The target is a putative quinol monooxygenase from an unclassified Amnibacterium.

Target sequence, possibly one domain of the protein: MTSGEAVTLLVTLQAGAGSGNRLRDELATLAALSRADPGCVRYDVLEDLQVRDRFVLWEEWLDEASLVDHNTKPHVARFLEVAAALSAVPMEVQRLRRSA

Starting nanobody, numbered sequentially rather than by an antibody scheme: QVQLVESGGGLVQAGGSLRLSCAASESISSLYSVGWFRQAPGPEREFVATIAISIGVAYYRNSVKGRFTISRDNAKNTVYLQMNNMKPEDTAVYYCAASRELAFSRPENYDYWGQGTQVTVSS

Here is the predicted structure of the unmutated complex.
């Protein structure tokens, strides 16, 4: 049985030199497609105001099963390839639970 | 309970090459991410590389890009780290790690860990 607990993710990405606009556009495409995935509660792209070309994905999923299903989608696979090419460092994922 | 066993560590001269293997006790297709971390004397395990098993996309620490290649062989339930042009600073215990979820550079996102294999690069 899945826990049924919502899953919150913060995913941090840093574009490599000259890749910021391209990464921003790819993140926007990913977010638009991901919002349609079953169980997606939130999928926002945020830009860091102090670090150039740094982005944060703020995701919320109804449960672990919805997130697992999302991670099987072609648009996620495509983005992982793009992120590997455009990022200065590998992205970081924080798994979080809403506590307040 | 996935068990991971590293092999292929040893002594290599600077500029040399070494290939590490990480054998999994079950099909690696059940894992989303498999990666390598390393630990020199000190408290932190440093990210080296990870691969998303289903699509074969790899991510690297910047200092190893172009020198190290991570790959997988699903038929052998094994992930490899090919280390070329090795430097004394690559000296460390190398750990294989795996997750059933998407994971990258943060060791706390990996649920399964091997026991480690020593790699020593002499000048």
């Amino acid at each position: 049985m899945t826990s049924g607990e919502a899953v919150t993710l913060l995913v941090t990405l840093q574009a490599g030199a000259g890749s910021g606009n391209r990464l921003r556009d790819e993140l926007a495409t990913l977010a638009a497609l991901s919002r349609a995935d079953p169980g997606c509660v939130r999928y926002d792209v945020l830009e860091d105001l102090q670090v150039r070309d740094r982005f944060v994905l703020w995701e919320e999923w109804l449960d672990e099963a919805s997130l697992v299903d999302h991670n099987t989608k072609p648009h996620v696979a495509r983005f992982l390839e793009v992120a590997a090419a455009l990022s200065a460092v590998p992205m970081e994922v924080q798994r979080l639970r809403r506590s307040a | 309970q996935v068990q991971l066993v590293e092999s292929g560590g040893g002594l290599v001269q600077a500029g040399g090459s070494l290939r590490l293997s990480c054998a999994a006790s079950e099909s690696i297709s059940s894992l989303y991410s498999v990666g390598w971390f390393r630990q020199a004397p000190g408290p932190e395990r440093e990210f080296v590389a990870t691969i998303a098993i289903s699509i074969g996309v790899a991510y690297y620490r910047n200092s190893v890009k172009g020198r190290f290649t991570i790959s997988r062989d699903n038929a052998k339930n094994t992930v490899y780290l090919q280390m070329n042009n090795m430097k004394p600073e690559d000296t460390a215990v190398y750990y294989c790690a795996a997750s059933r979820e998407l994971a990258f550079s943060r060791p706390e996102n990996y649920d399964y860990w091997g026991q480690g294999t020593q790699v020593t690069v002499s000048s």

All structures and outcomes here are computed predictions, not experimental measurements.

In the computational model, does swapping the binder's CDR3 leucine 102 to phenylalanine tighten or loosen the complex?

Result: It loosens it greatly, so the starting design remains the baseline, the design to beat. Leu102 rests against the target's helical Leu80. With Phe102 the model finds no reliable placement for the binder, perhaps because a rigid ring fits poorly where the smaller, branched chain sits.

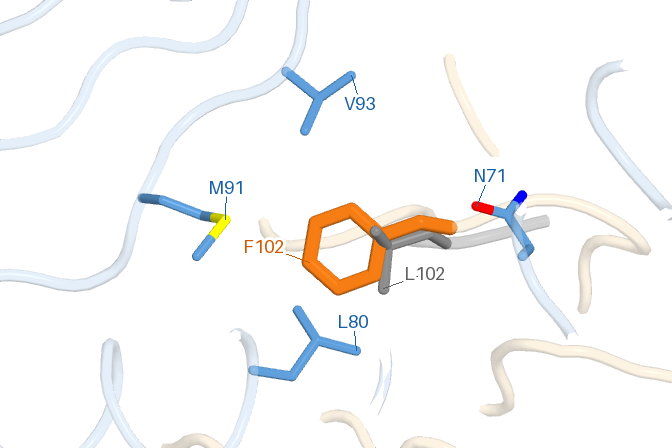
Leucine 102 to phenylalanine, with the old side chain gray, the new one orange, and target Asn71, Leu80, Met91 and Val93 blue. Here and below, any dashes link polar atoms that lie close in one sampled model; only those that persist from model to model count as bonds in the text.

Does serine 105 to tyrosine, also in CDR3, do anything to predicted binding?

Result: Yes, it weakens it sharply, and the swap is dropped. Ser105 only grazes the target's Pro90, Met91 and Glu92. The tyrosine variant has no dependable pose, which suggests that light contact need not mean spare room.

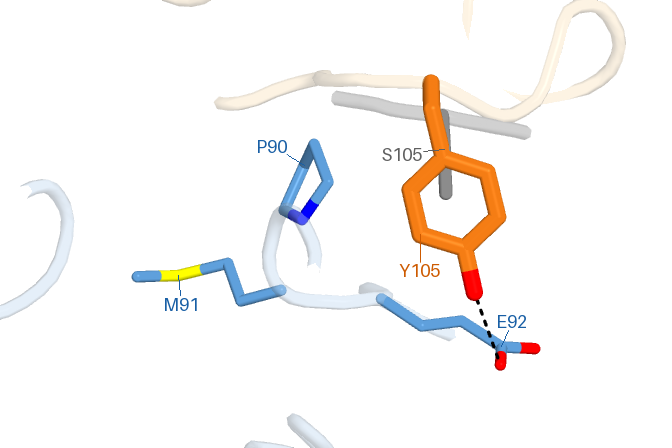
Serine 105 to tyrosine, beside target Pro90, Met91 and Glu92.

Is modelled binding preserved with alanine 58 to leucine in CDR2?

Result: No, it is much reduced, and alanine stays. Ala58 just brushes the target's Ala84, and the leucine variant cannot be placed with confidence. So faint a contact does not explain so large a loss.

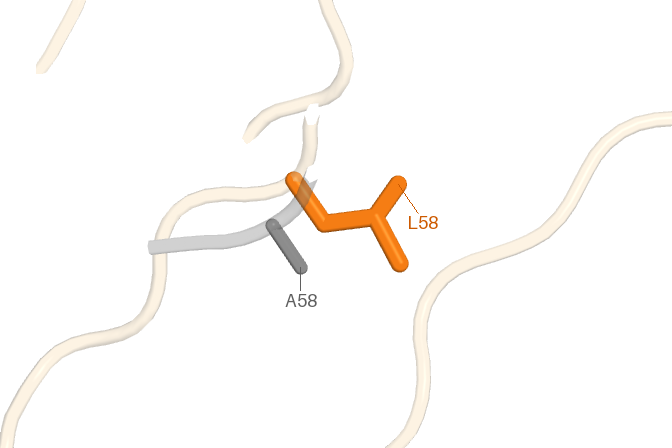
Alanine 58 to leucine, with no target residue near enough to be drawn.

What is the predicted consequence for binding of serine 99 to tyrosine?

Result: Decline. Ser99, in CDR3, makes only glancing contact with the target's Arg95. An aromatic ring can stack against arginine, but this variant yields no trustworthy pose in which to look for that. Serine is kept.

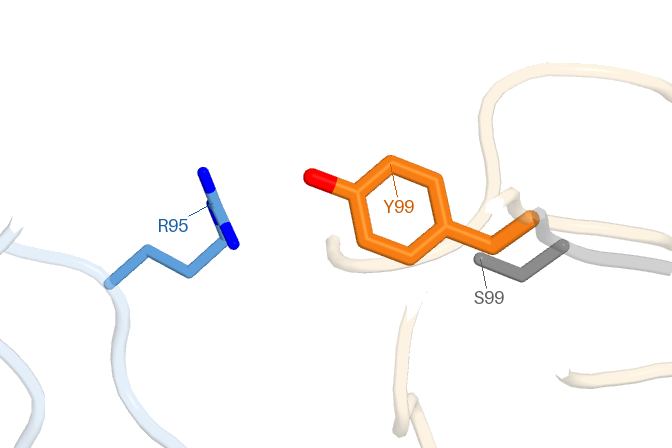
Serine 99 to tyrosine, near target Arg95.

Is the binder expected to bind better or worse than the baseline with asparagine 109 to arginine?

Result: Far worse, so the baseline holds. Asn109, in CDR3, hydrogen bonds to the backbone of Val93 on a target strand. Arginine leaves the pose uncertain; its length, and a positive charge brought near the target's Arg95, are plausible causes.

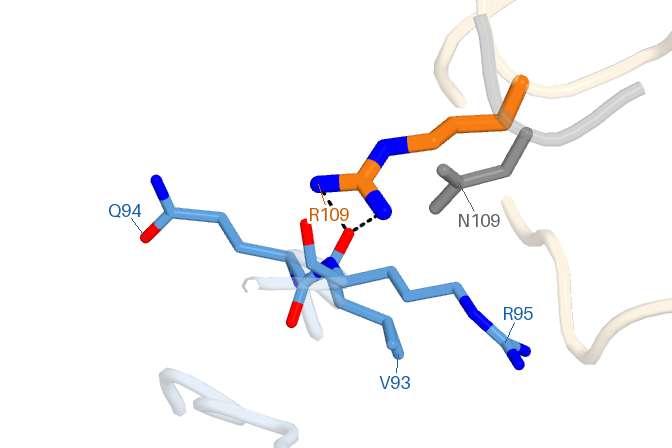
Asparagine 109 to arginine, alongside target Val93, Gln94 and Arg95.

Does tyrosine 59 to phenylalanine, in CDR2, tighten or loosen the modelled complex?

Result: It tightens it greatly, and this candidate becomes the baseline. Tyr59 hydrogen bonds to the backbone of the target's Leu80 and lies against Leu80, Ala84, Pro90 and Met91. Without the hydroxyl that bond goes, and the ring settles on the helical residues Leu80, Ala83 and Ala84.

Meanwhile the binder's Ser105 and Arg106 gain hydrogen bonds to the target backbone at Met91 and Val93 respectively, while its Glu101 no longer presses against Arg95. A purely nonpolar ring probably suits this greasy patch and lets CDR3 seat better.

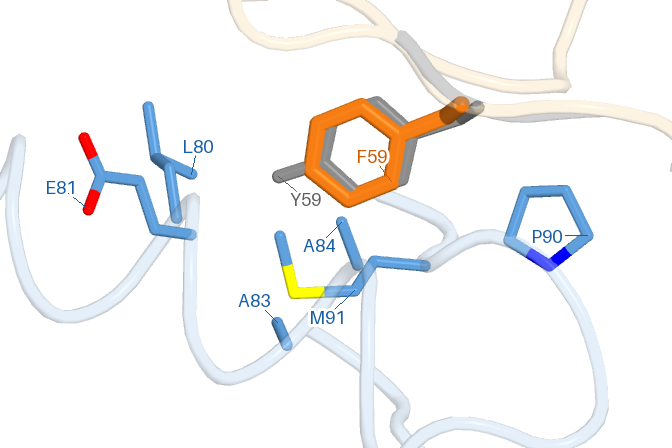
Tyrosine 59 to phenylalanine, among target Leu80, Ala83, Ala84, Pro90 and Met91.

Does phenylalanine 59 to aspartate have any effect on computed binding?

Result: Yes, it weakens it severely, and Phe59 stays. The ring that covers the target's Leu80, Ala83 and Ala84 is gone, and no convincing pose emerges. Burying a charge against nonpolar side chains is likely to be costly.

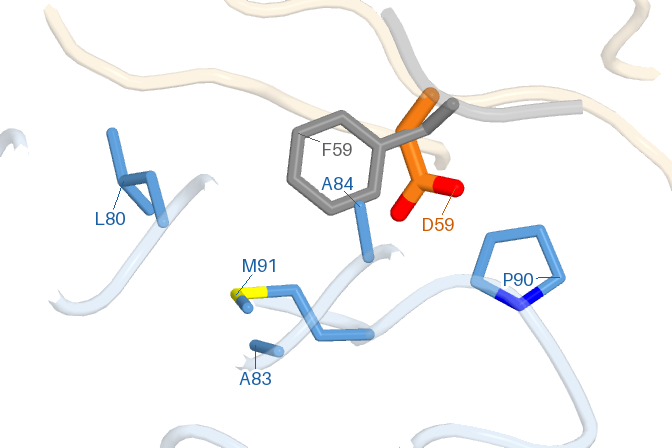
Phenylalanine 59 to aspartate, facing target Leu80, Ala83 and Ala84.

Is predicted binding preserved with phenylalanine 59 to proline?

Result: No, it falls steeply, and the baseline stands. The binder's placement is again unreliable. Proline is uncharged, but it probably cannot span the target's Leu80, Ala83 and Ala84, and it may distort the binder's backbone.

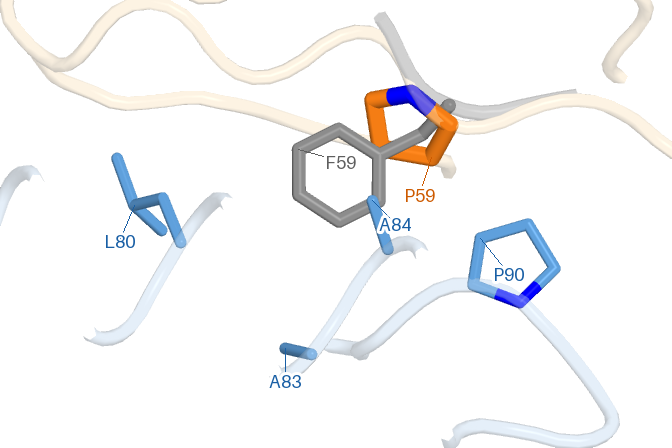
Phenylalanine 59 to proline, laid onto the earlier design's pose near target Leu80, Ala83 and Ala84.

What verdict describes the modelled effect of glutamate 101 to arginine in CDR3?

Result: Decline. Glu101 sits near the target's like-charged Glu64, but in the baseline it also forms a salt bridge with Arg95. Arginine escapes the first repulsion only to lie against Arg95, positive beside positive.

The binder's Arg106 trades its backbone bond to Val93 for a salt bridge with Glu92, and its Phe59 picks up Met91. The pairing with Arg95 seems to be worth more, and glutamate is retained.

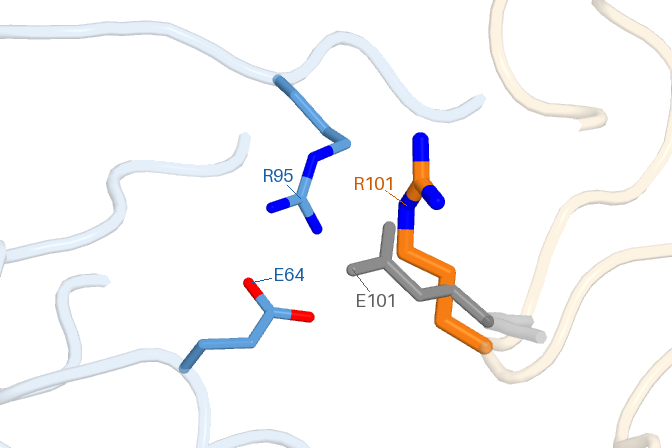
Glutamate 101 to arginine, with target Glu64 and Arg95.

Does arginine 106 to phenylalanine leave predicted binding better or worse than the baseline?

Result: Worse, so arginine stays. Arg106, in CDR3, lies along the target's Glu92 and hydrogen bonds to the Val93 backbone. Phenylalanine touches both residues but makes no such bond. The binder's Ser105 also loses its bond to Met91, although Phe59 reaches Pro90. This stretch of strand appears to prefer a polar partner.

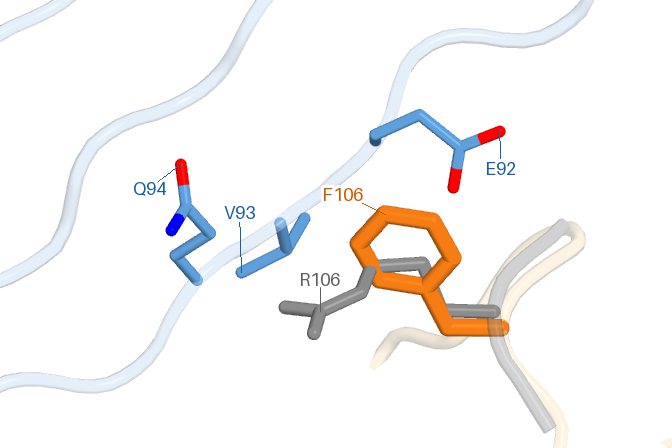
Arginine 106 to phenylalanine, against target Glu92, Val93 and Gln94.

In the model, does alanine 52 to isoleucine tighten or loosen the complex?

Result: It tightens it, and Ile52 joins Phe59 in the baseline. Ala52, in CDR2, has no consistent contact with the target, whereas isoleucine reaches Leu80. The larger side chain probably fills a gap in the hydrophobic cluster around that residue.

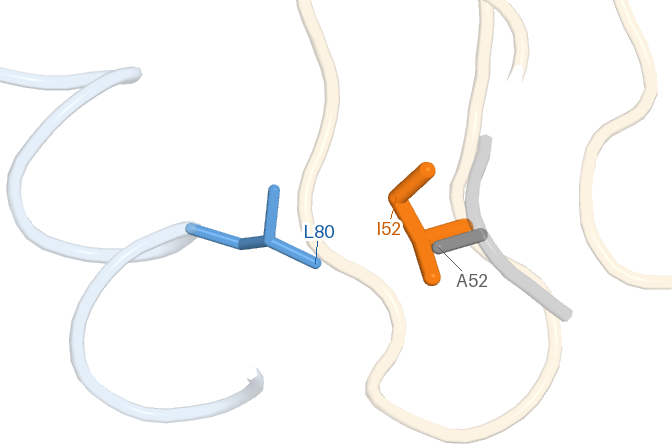
Alanine 52 to isoleucine, next to target Leu80.

Does asparagine 109 to lysine change expected binding at all?

Result: Yes, it weakens it greatly, and the swap is discarded. Lysine gives up the backbone bond to the target's Val93 and only skims Val93 and Arg95. The binder's Leu102 loses Leu80 and Ser105 loses its bond to Met91, while Phe59 gains Pro90. As with arginine, a long cation near Arg95 may unsettle CDR3.

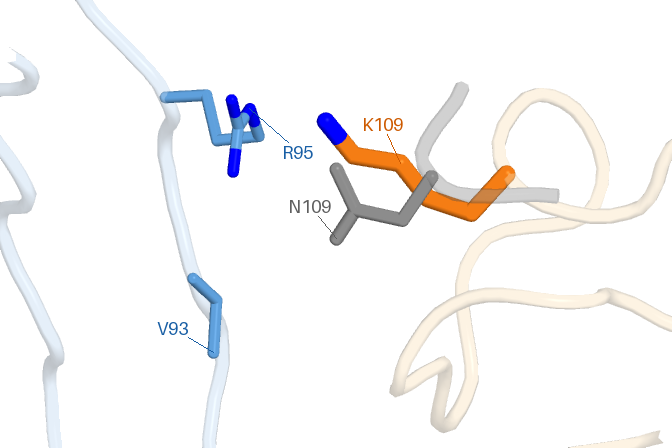
Asparagine 109 to lysine, near target Val93 and Arg95.

Does the model preserve binding with asparagine 109 to aspartate?

Result: No, it is reduced, and asparagine stays. Aspartate has nearly the same shape but lacks the amide's hydrogen bond donor, which may be why it scarcely meets the target's Val93. The binder's Ser105 loses its bond to Met91 and Arg106 comes off Glu92, though Phe59 touches Pro90.

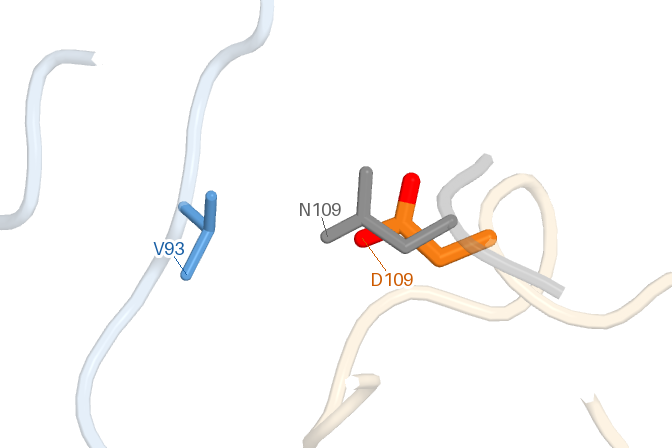
Asparagine 109 to aspartate, beside target Val93.

What does asparagine 109 to tyrosine do to computed binding?

Result: Decline. Tyrosine leaves the target's Val93 to lie against Arg95 and hydrogen bond to its backbone. The binder's Arg106 exchanges close packing with Glu92 for a salt bridge, Phe59 gains Pro90, and Ser105 loses its bond to Met91. The long ring may shift CDR3 along the strand, and the baseline is unchanged.

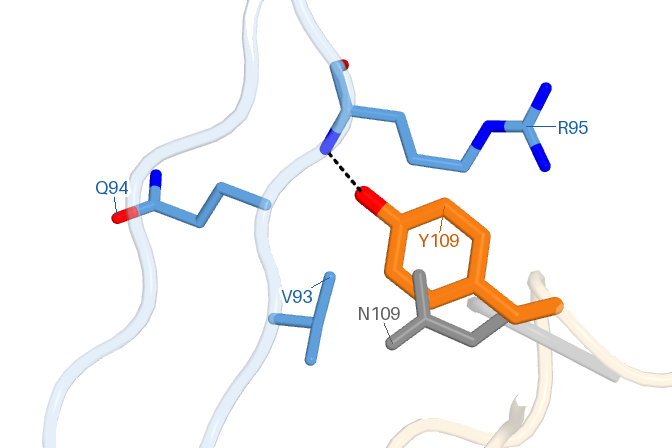
Asparagine 109 to tyrosine, with target Val93, Gln94 and Arg95.

Compared with the baseline, is binding predicted to be better or worse with phenylalanine 104 to isoleucine?

Result: Better, and Ile104 is carried forward with Ile52 and Phe59. Phe104, in CDR3, touches the target's Leu80, Met91 and Val93. Isoleucine keeps only Met91, while the binder's Arg106 gains contact with Gln94. The contacts alone do not explain the improvement, though a smaller hydrophobic group may relieve crowding.

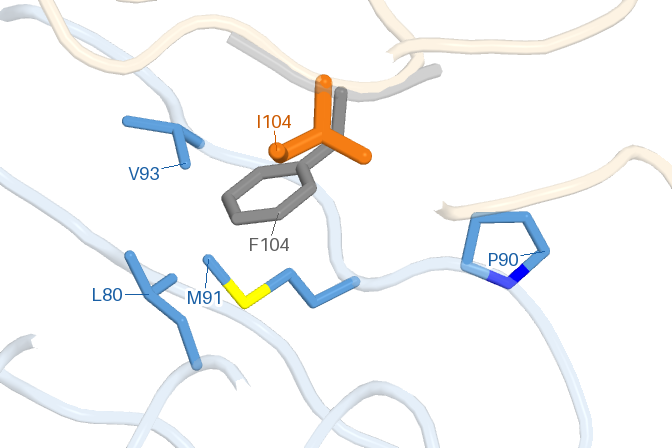
Phenylalanine 104 to isoleucine, among target Leu80, Pro90, Met91 and Val93.

Does leucine 102 to glutamine make the computed complex tighter or looser?

Result: Much looser, so leucine stays. In this baseline Leu102 nestles against the target's Leu80 and Met91. Glutamine instead touches Leu67 and hydrogen bonds to Asn71. The binder's Tyr32, in CDR1, loses both its packing and its backbone bond with Asn71, while Phe59 gains Pro90. The new polar bond seems a poor trade for the hydrophobic fit.

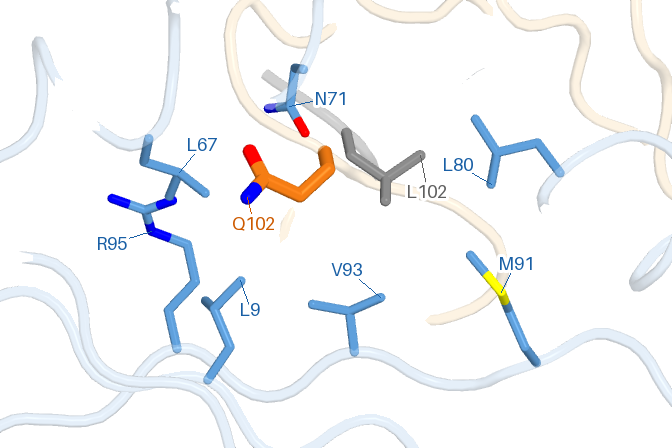
Leucine 102 to glutamine, surrounded by target Leu67, Asn71, Leu80 and Met91.

Does asparagine 109 to histidine do anything to modelled binding?

Result: Not really; it is about neutral, and the baseline keeps asparagine. Histidine loses the backbone bond to the target's Val93 but rests against Val93 and Arg95. The binder's Ser105 switches its hydrogen bond from Met91 to Glu92, Arg106 leaves Gln94, and Phe59 gains Pro90. The bond to Val93 thus looks replaceable when a compact ring fits in its place.

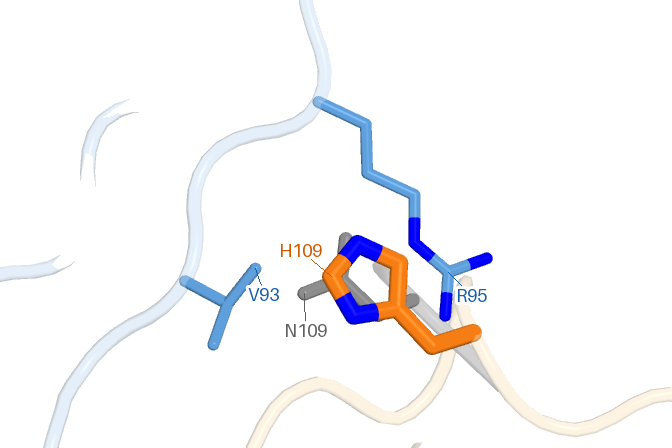
Asparagine 109 to histidine, against target Val93 and Arg95.

Is expected binding preserved with leucine 102 to serine?

Result: No, it is greatly reduced, and the swap is not kept. Serine abandons the target's Leu80 and Met91 and hydrogen bonds to Asn71, while the binder's Tyr32 loses its bond to the Asn71 backbone. Taken with phenylalanine and glutamine, this suggests that the site needs both leucine's size and its nonpolar character.

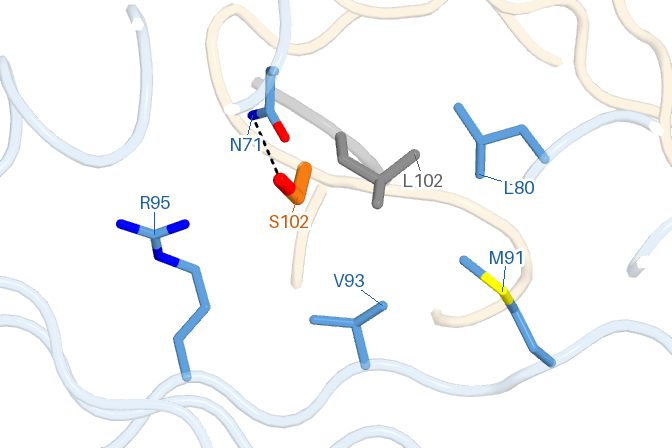
Leucine 102 to serine, near target Asn71, Leu80 and Met91.

The best design overall combines alanine 52 to isoleucine, tyrosine 59 to phenylalanine and phenylalanine 104 to isoleucine. It is predicted to bind far better than the starting nanobody, with a confidently modelled interface.

Final sequence: QVQLVESGGGLVQAGGSLRLSCAASESISSLYSVGWFRQAPGPEREFVATIIISIGVAFYRNSVKGRFTISRDNAKNTVYLQMNNMKPEDTAVYYCAASRELAISRPENYDYWGQGTQVTVSS

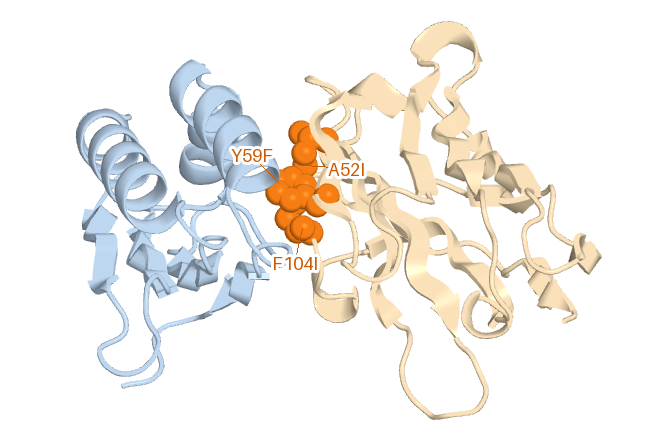
The whole final complex, with the target pale blue, the binder pale orange, and side chains that differ from the start as orange spheres.

For this target, the predictions favor well-fitted nonpolar side chains around its Leu80 and Met91. The binder supplies Phe59 over Leu80, Ala83 and Ala84, Ile52 against Leu80, Leu102 against Leu80 and Met91, and Ile104 on Met91. Its Tyr32, Phe47, Ile55, Val57 and Asn62 complete the contact with the target's helix and loop, but their importance is untested.

Toward the target's strand, the predictions favor polar partners: Ser105 bonding to the Met91 backbone, Arg106 pairing with Glu92, Glu101 pairing with Arg95, and Asn109 bonding to the Val93 backbone, with histidine about as good there. They disfavor positive charge at binder positions 101 and 109, aspartate or tyrosine at 109, and phenylalanine at 106. They also disfavor a hydroxyl on the ring at 59, aspartate or proline in its place, polar or aromatic residues at 102, and added bulk at 58, 99 and 105.